# Editing an antibody Fv against an antibiotic biosynthesis monooxygenase

The target, an antibiotic biosynthesis monooxygenase from Actinomycetes: MVVFVNRLVLTGSAAELEQRYAKVADFMRAQDGIIRYRLLRSRKDPSVYFNVAEWTDQERFDRALKDPRFRSLLAPVLEVVTGEPYVTDVVLAGEAVQVG

The starting antibody Fv: VH: EVQLQESGPSLVKPSQTLSLTCSVTGDSIKSYLWSWIRKFPGNKLEYMGYITYFGSTNYHPSLKSRISITRDTSKNQYYLQLNSVTTEDTATYYCARGNLYYWGQGTSVTVSS VL: DIVLTQSPATLSVTPGDSVSLSCRASQSILFVLHWYQQKSHESPRLLIKYADSLLSGIPSRFSGSGSGTDFTLSINSVETEDFGMYFCQQPYHTNYTFGGGTKLEIK

In silico complex, binder last:
């Protein structure tokens, strides 16, 4: 499993980002290998967002990035943000303790 | 249609602080992200940093110890301060909006004794 | 930092010639590369965004191509107003960087 983490800074409006990102997310949720995604907004600095997406492996993530439809959907997002992307490995994970 | 205009001194002595103003019309600086860029003699461009519409800043690591970007939303202006300048800071300085689609006309600054 | 290497540094041409300018990135930046023109005493002017998308009002003799690490700006039949500096710029990473420029000059 790889986790894509991208720290985003708004260069345009938050409403535009969220609208445009939703279209990228719709594409990504249909791709082979997506596990889940979240678009997060910093409470401390509302101009900062984090895109966190979990993928089964690097190959499937790369395949999604190379799809021409991804490019056409991503370009409008890039009009309103700048990013600092990281592809990461999970080194520690856990779930809440369940009762019963 | 946004317009940006740089202003400030054209000559600064070494070790002094370079202070520039960007005056913005056509947009509020409480929207978008606002940047400073400079062009050295020899045509090299360097992205210096930005201020967000919430007032947070990010600077190029090579300048982080010397640079400050601030704003005055009541005047719709944002500012560059570059401390302890040397002749290597001689450049044309530009302000620009977020995605760098809109630039000011530039202001030439010479650092010389 | 993502280093953008432009080549050649200078192109000397006659109006009517066709030219290609190269920009190479030190790591993949997908399609996220812009091309700017800067004439003497002017600010940079955006010509092409995202490798190949020509801005409105830019003559169709300009075109861009490439992805990943290798990008090209092409000018078909150079005109006298095209002489000046050309820069590539990556907005892929927040620490924006520019190429060293290609000077297009009259032969």
């Amino acid at each position: 499993m790889v986790v894509f983490v991208n720290r985003l800074v708004l260069t345009g409006s938050a409403a535009e980002l969220e609208q445009r990102y939703a279209k990228v997310a719709d594409f990504m949720r249909a791709q082979d290998g997506i596990i889940r995604y979240r678009l997060l907004r910093s409470r401390k600095d509302p101009s900062v967002y984090f895109n966190v997406a979990e993928w089964t492996d690097q190959e499937r993530f790369d395949r999604a990035l190379k799809d021409p439809r991804f490019r056409s959907l991503l370009a409008p997002v890039l009009e309103v943000v700048t990013g600092e992307p990281y592809v990461t490995d999970v080194v520690l994970a856990g779930e809440a303790v369940q009762v019963g | 249609e946004v317009q940006l205009q740089e202003s400030g001194p054209s000559l600064v002595k070494p070790s002094q602080t370079l202070s520039l103003t960007c005056s913005v019309t056509g947009d509020s600086i409480k929207s978008y992200l606002w940047s400073w860029i400079r062009k050295f003699p020899g045509n090299k461009l360097e992205y210096m940093g930005y201020i967000t519409y919430f007032g947070s800043t990010n600077y190029h690591p090579s300048l982080k110890s010397r640079i400050s970007i601030t704003r005055d939303t009541s005047k719709n202006q944002y500012y560059l301060q570059l401390n302890s300048v040397t002749t290597e800071d001689t450049a044309t300085y530009y302000c620009a909006r977020g995605n760098l689609y809109y630039w000011g006309q530039g202001t030439s600054v010479t650092v010389s004794s | 930092d993502i280093v953008l290497t432009q080549s050649p540094a200078t192109l000397s041409v006659t109006p009517g010639d066709s030219v290609s300018l190269s920009c190479r990135a030190s790591q993949s930046i997908l399609f996220v590369l812009h091309w700017y023109q800067q004439k003497s005493h002017e600010s940079p002017r955006l010509l092409i965004k995202y490798a190949d998308s020509l801005l409105s009002g830019i003559p169709s003799r300009f075109s861009g191509s490439g992805s990943g690490t290798d990008f090209t700006l092409s000018i078909n039949s150079v005109e006298t107003e095209d002489f000046g500096m050309y820069f590539c710029q990556q907005p892929y990473h927040t620490n924006y960087t520019f190429g060293g420029g290609t000077k297009l000059e009259i032969k």

Binder residues carry the prefix HC (heavy chain) or LC (light chain), and residues without one belong to the target. Numbering is sequential along each chain rather than by an antibody scheme. Nothing here has been assayed: all structures and effects on binding are a model's predictions.

## The site

The light chain meets a helical face of the target, where L74, A75 and L78 offer a nonpolar surface between the charged R71 and E79. Its CDR-L3 follows the target strand from T82 to P85. The heavy chain covers target V9 to G12 and the loop from D45 to S47.

Each variant is made from, and compared with, the parent sequence, meaning the best design so far.

## HC Y50A + LC Y50L

With HC Y50A + LC Y50L, predicted binding is greatly reduced. In the parent sequence, HC Y50 in CDR-H2 rests against target V9. LC Y50 in CDR-L2 lies across A75, L78 and E79 and hydrogen-bonds to E79. The variant has no reliable pose, and the cost cannot be divided between the two lost rings.

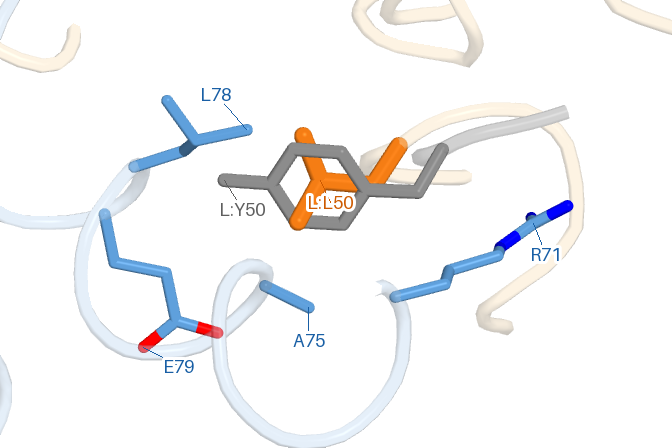
LC Y50L beside target R71, A75, L78 and E79, with the old side chain gray, the new one orange and target residues blue. Dashes in these pictures mark polar contacts in a single prediction; the description keeps to bonds found in a majority of the models.

## HC Y50V + HC F54L

Predicted affinity falls steeply with HC Y50V + HC F54L. Both edits replace CDR-H2 aromatics with smaller aliphatic groups, the first at target V9 and the second at P46 and S47. The model can no longer place the binder with confidence. Lost packing is a possible cause, though either edit could be responsible.

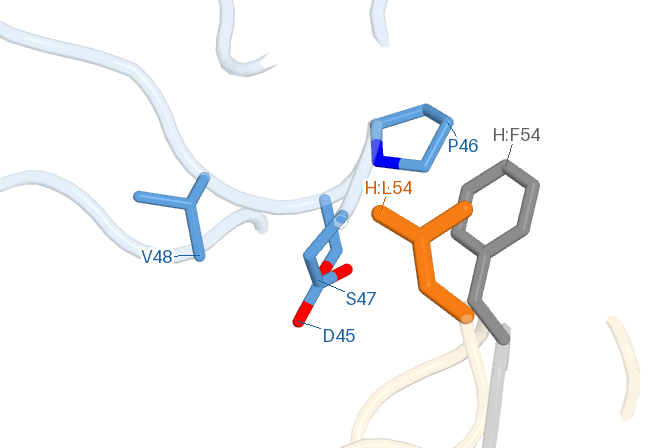
HC F54L, overlaid on the parent sequence's pose, near target D45, P46, S47 and V48.

## LC Y50E

LC Y50E is predicted to be very harmful. Glutamate keeps the backbone hydrogen bond to target R71 and the contact with A75, but gives up the ring's packing against L78 and E79 and the hydrogen bonds to E79. HC Y101 also loses its hold on E79. The likely problem is that a hydrogen-bond donor has become a negative charge beside the target's own carboxylate.

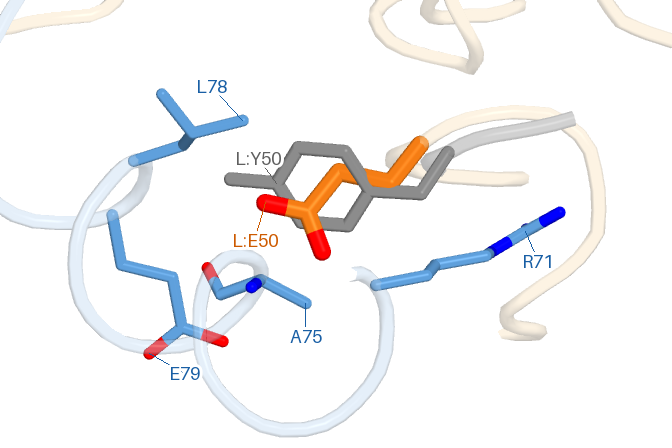
LC Y50E with target R71, A75, L78 and E79.

## HC L33G

The modelled interaction gets weaker with HC L33G. This CDR-H1 leucine lies against target T11, whereas glycine makes a backbone-to-backbone hydrogen bond there. CDR-H2 gains hydrogen bonds to S47 and A14, while HC Y32 loses contact with G12. The new polar contacts apparently do not repay the lost packing.

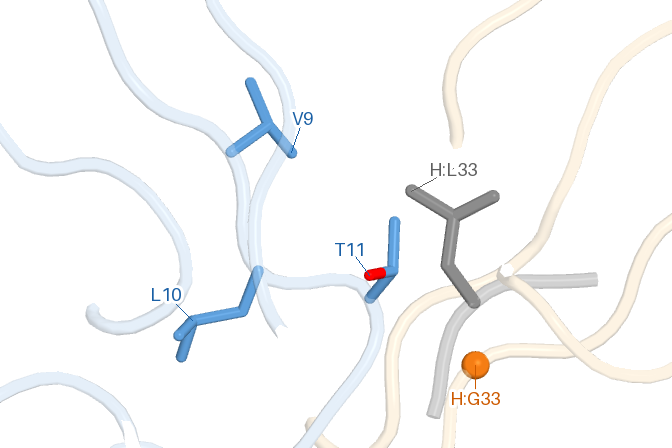
HC L33G next to target V9, L10 and T11.

## HC G98A + LC H93T

HC G98A + LC H93T is less likely to bind, by the model. In CDR-H3, alanine turns a glancing contact with target T11 into packing. In CDR-L3, histidine's contact with E84 disappears, and both LC T93 and LC P91 make backbone hydrogen bonds to T82. Losing the E84 contact may outweigh these gains, but neither edit is tested alone.

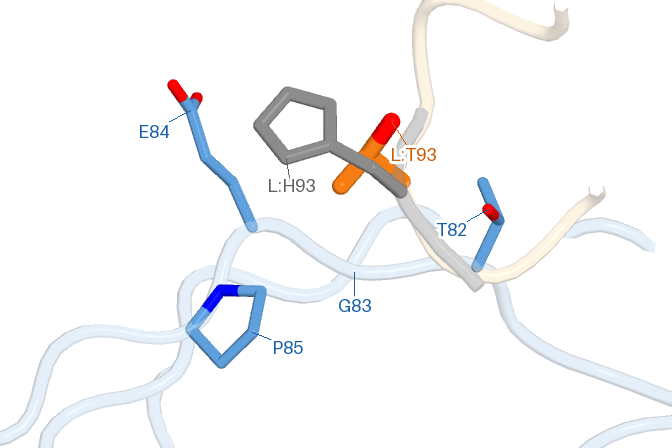
LC H93T along target T82, G83, E84 and P85.

## LC S53T + LC P91A

With LC S53T + LC P91A, predicted binding is improved, and both edits enter the parent sequence. Threonine in CDR-L2 only grazes target R71, as serine does. Alanine in CDR-L3 loses proline's faint contact with T82, but nearby LC Y96 gains a hydrogen bond to that residue. Removing the rigid proline may let the loop settle against the strand, although the credit belongs to the pair.

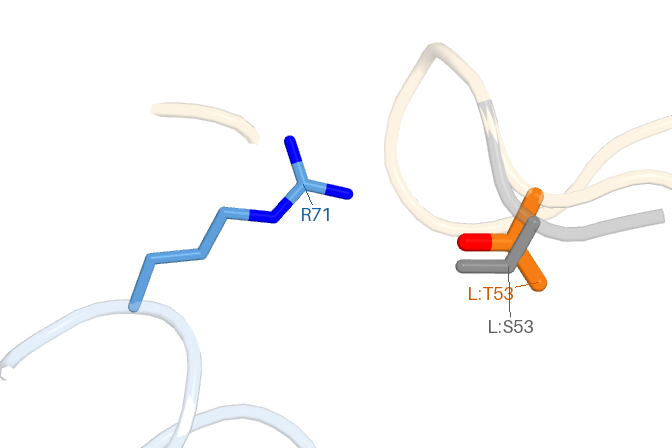
LC S53T near target R71.

## LC F31W + LC Y92N

LC F31W + LC Y92N leaves predicted binding essentially unchanged, and the pair is not kept. Tryptophan in CDR-L1 covers the same target residues as phenylalanine: R71, L74, A75 and L78. Asparagine only brushes G83 and P85, giving up tyrosine's packing against P85, while LC T94 gains a hydrogen bond to the G83 backbone. The edits may each be neutral, or they may offset one another.

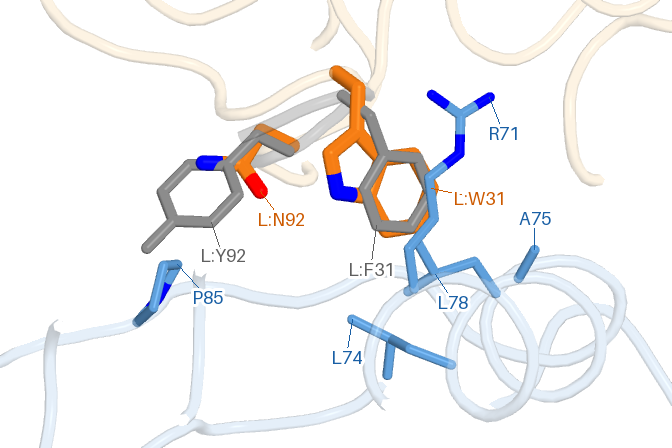
LC F31W + LC Y92N with target R71, L74, A75, L78 and P85.

## HC Y50L

HC Y50L makes the modelled interaction much weaker. Unlike tyrosine, leucine holds no steady contact with target V9. HC L33, which also touches V9 in the current parent sequence, loses that contact, and the hydrogen bond from LC Y96 to T82 disappears. CDR-H2 makes new contacts with G12 and S47. Being hydrophobic is evidently not enough to suit this position.

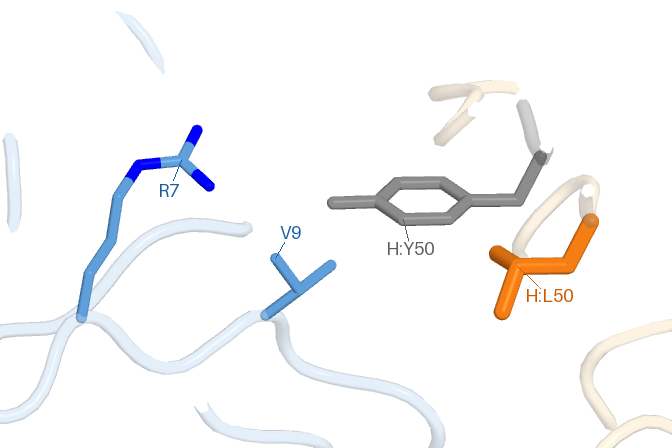
HC Y50L near target R7 and V9.

## HC L33D + LC F31Y

HC L33D + LC F31Y is far less likely to bind, by the model, and yields no dependable pose. Aspartate puts a charge where leucine meets target V9 and T11. Tyrosine adds a hydroxyl to the ring facing L74, A75 and L78. Burying an unpaired polar group is costly, and either edit might incur that cost.

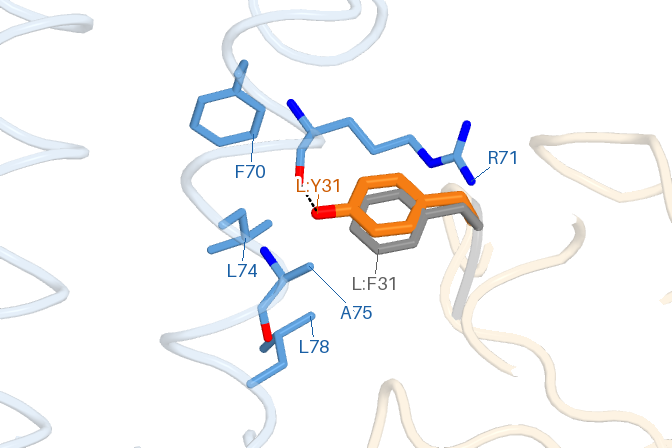
LC F31Y with target F70, R71, L74, A75 and L78.

## HC G98R + LC L30K

Predicted affinity falls sharply with HC G98R + LC L30K. The original residues make only marginal contacts, HC G98 with target T11 and LC L30, in CDR-L1, with L65. Long cationic side chains might crowd these spots or bury charge, but the variant's pose is too uncertain to tell.

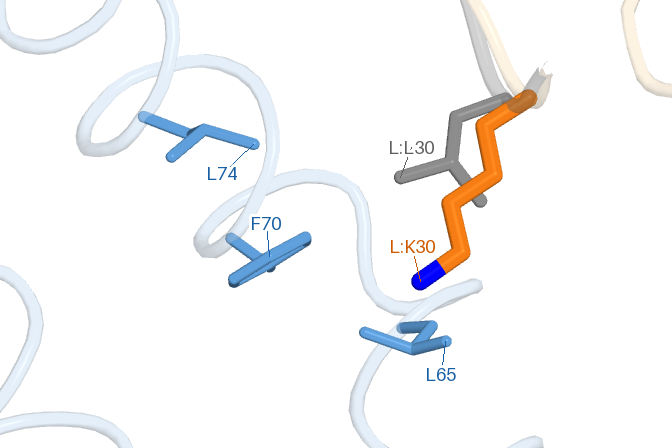
LC L30K, overlaid on the parent sequence's pose, near target L65, F70 and L74.

## HC L33D + HC Y101K

HC L33D + HC Y101K is predicted to be severely harmful. Besides changing the leucine at target V9 and T11, it removes the CDR-H3 tyrosine that lies against E79 and hydrogen-bonds to it. Lysine could in principle pair with E79, but no trustworthy pose emerges. Both variants containing HC L33D fare badly, which casts suspicion on the aspartate without isolating it.

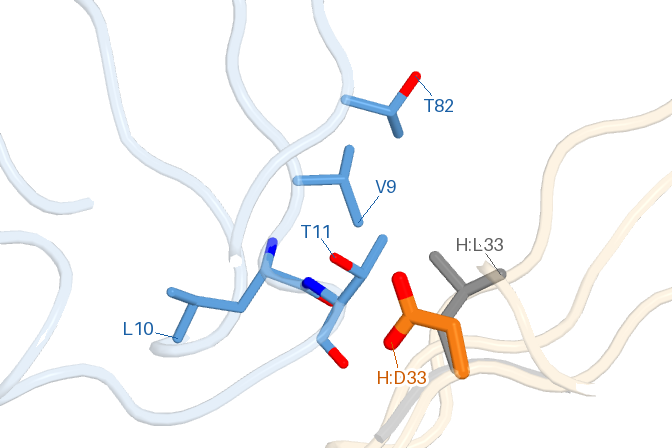
HC L33D, overlaid on the parent sequence's pose, with target V9, L10, T11 and T82.

## HC Y50E

With HC Y50E, predicted binding is strongly reduced. Glutamate only skims target V9, HC L33 loses V9, and LC Y96 loses its hydrogen bond to T82, although HC T52 gains one to S47. A carboxylate is plausibly a poor neighbour for valine, but charge cannot explain why leucine also does badly here.

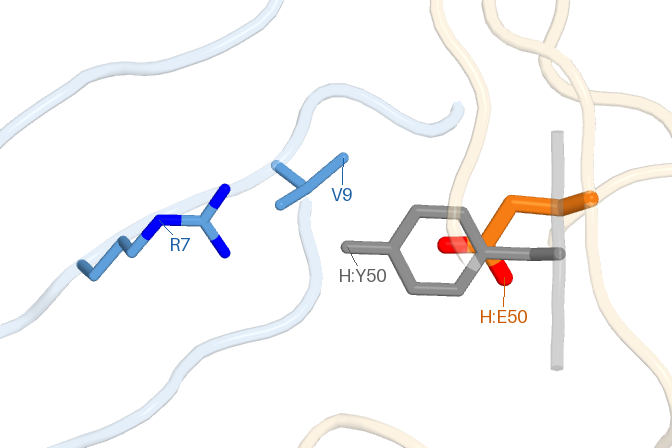
HC Y50E near target R7 and V9.

## LC H93K + LC T94L

Predicted affinity falls with LC H93K + LC T94L. Lysine keeps the contact with target E84 and adds P85. Leucine keeps the backbone pairing with G83 and reaches V9, but cannot make threonine's hydrogen bond to T82. That bond may matter more than the added packing. Alternatively, the histidine may matter, since both variants that replace it lose ground.

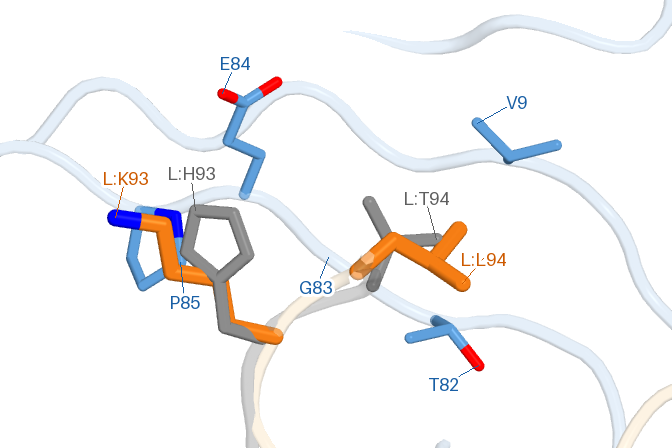
LC H93K + LC T94L with target V9, T82, G83, E84 and P85.

## HC Y50G

HC Y50G is predicted to be roughly harmless, and the parent sequence keeps its tyrosine. Glycine has no stable contact with the target. Once again HC L33 loses V9, LC Y96 loses its bond to T82, and HC T52 gains one to S47. The same losses accompany leucine and glutamate, so the contacts do not explain why glycine is tolerated. The ring itself appears dispensable.

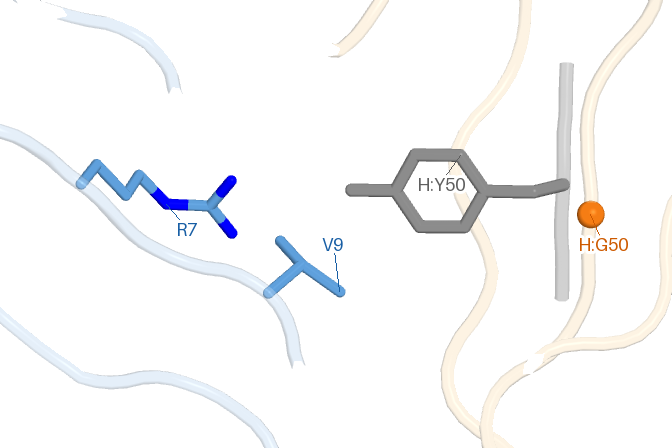
HC Y50G near target R7 and V9.

## HC N58G

The modelled interaction gets stronger with HC N58G, and the edit is carried forward. Neither asparagine nor glycine at this CDR-H2 position makes a lasting target contact. Elsewhere, hydrogen bonds form from HC T52 to target S47, from HC Y53 to R41 and from LC T94 to the G83 backbone, while HC L33 loses V9. The effect is presumably indirect, with glycine's flexibility letting neighbouring residues adjust.

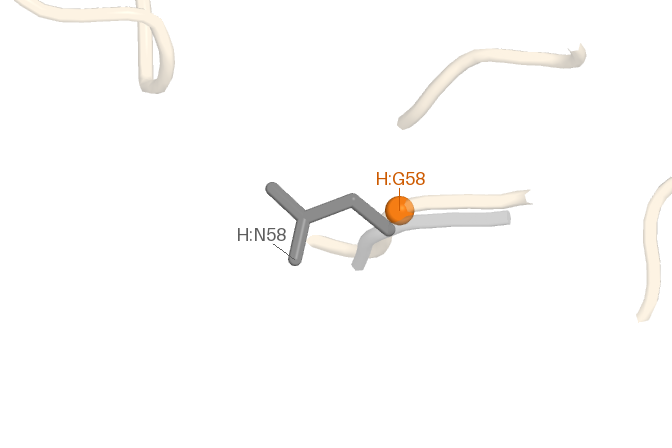
HC N58G, with no target residue close enough to be drawn.

## The final design

The best design overall carries HC N58G + LC S53T + LC P91A: VH: EVQLQESGPSLVKPSQTLSLTCSVTGDSIKSYLWSWIRKFPGNKLEYMGYITYFGSTGYHPSLKSRISITRDTSKNQYYLQLNSVTTEDTATYYCARGNLYYWGQGTSVTVSS VL: DIVLTQSPATLSVTPGDSVSLSCRASQSILFVLHWYQQKSHESPRLLIKYADTLLSGIPSRFSGSGSGTDFTLSINSVETEDFGMYFCQQAYHTNYTFGGGTKLEIK

Its predicted binding is greatly improved over the start, and its interface is modelled with confidence.

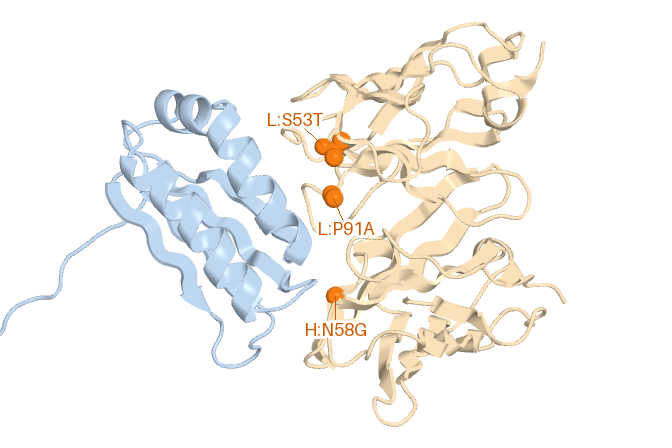
The whole final complex, with the target pale blue, the binder pale orange and the side chains that differ from the start as orange spheres.

## What this target wants from a binder

On the target's helical face, the predictions favor aromatics at LC F31 and LC Y50 over A75 and L78, flanked by complementary charges: LC D52 for R71 and LC K49 for E79. LC Y50 and HC Y101 also hydrogen-bond to E79, and an acid in place of LC Y50 is strongly disfavored.

Along the target strand, they favor hydrogen bonding, with the hydroxyls of LC T94 and LC Y96 at T82 and backbone pairing at G83. LC H93 against E84 seems worth keeping.

In the heavy chain, the favored design has nonpolar HC L33 at target T11, aromatic HC Y53 and HC F54 at L10 and P46, and the small hydroxyl residues HC T52 and HC S56 at the D45 to S47 loop. HC position 50 accepts tyrosine or glycine, but not leucine or glutamate.

Every variant that introduces a charged side chain has lower predicted affinity, though several carry a second edit. The predicted gains come from keeping the main contact residues and placing small, neutral ones at loop positions that make little or no contact with the target.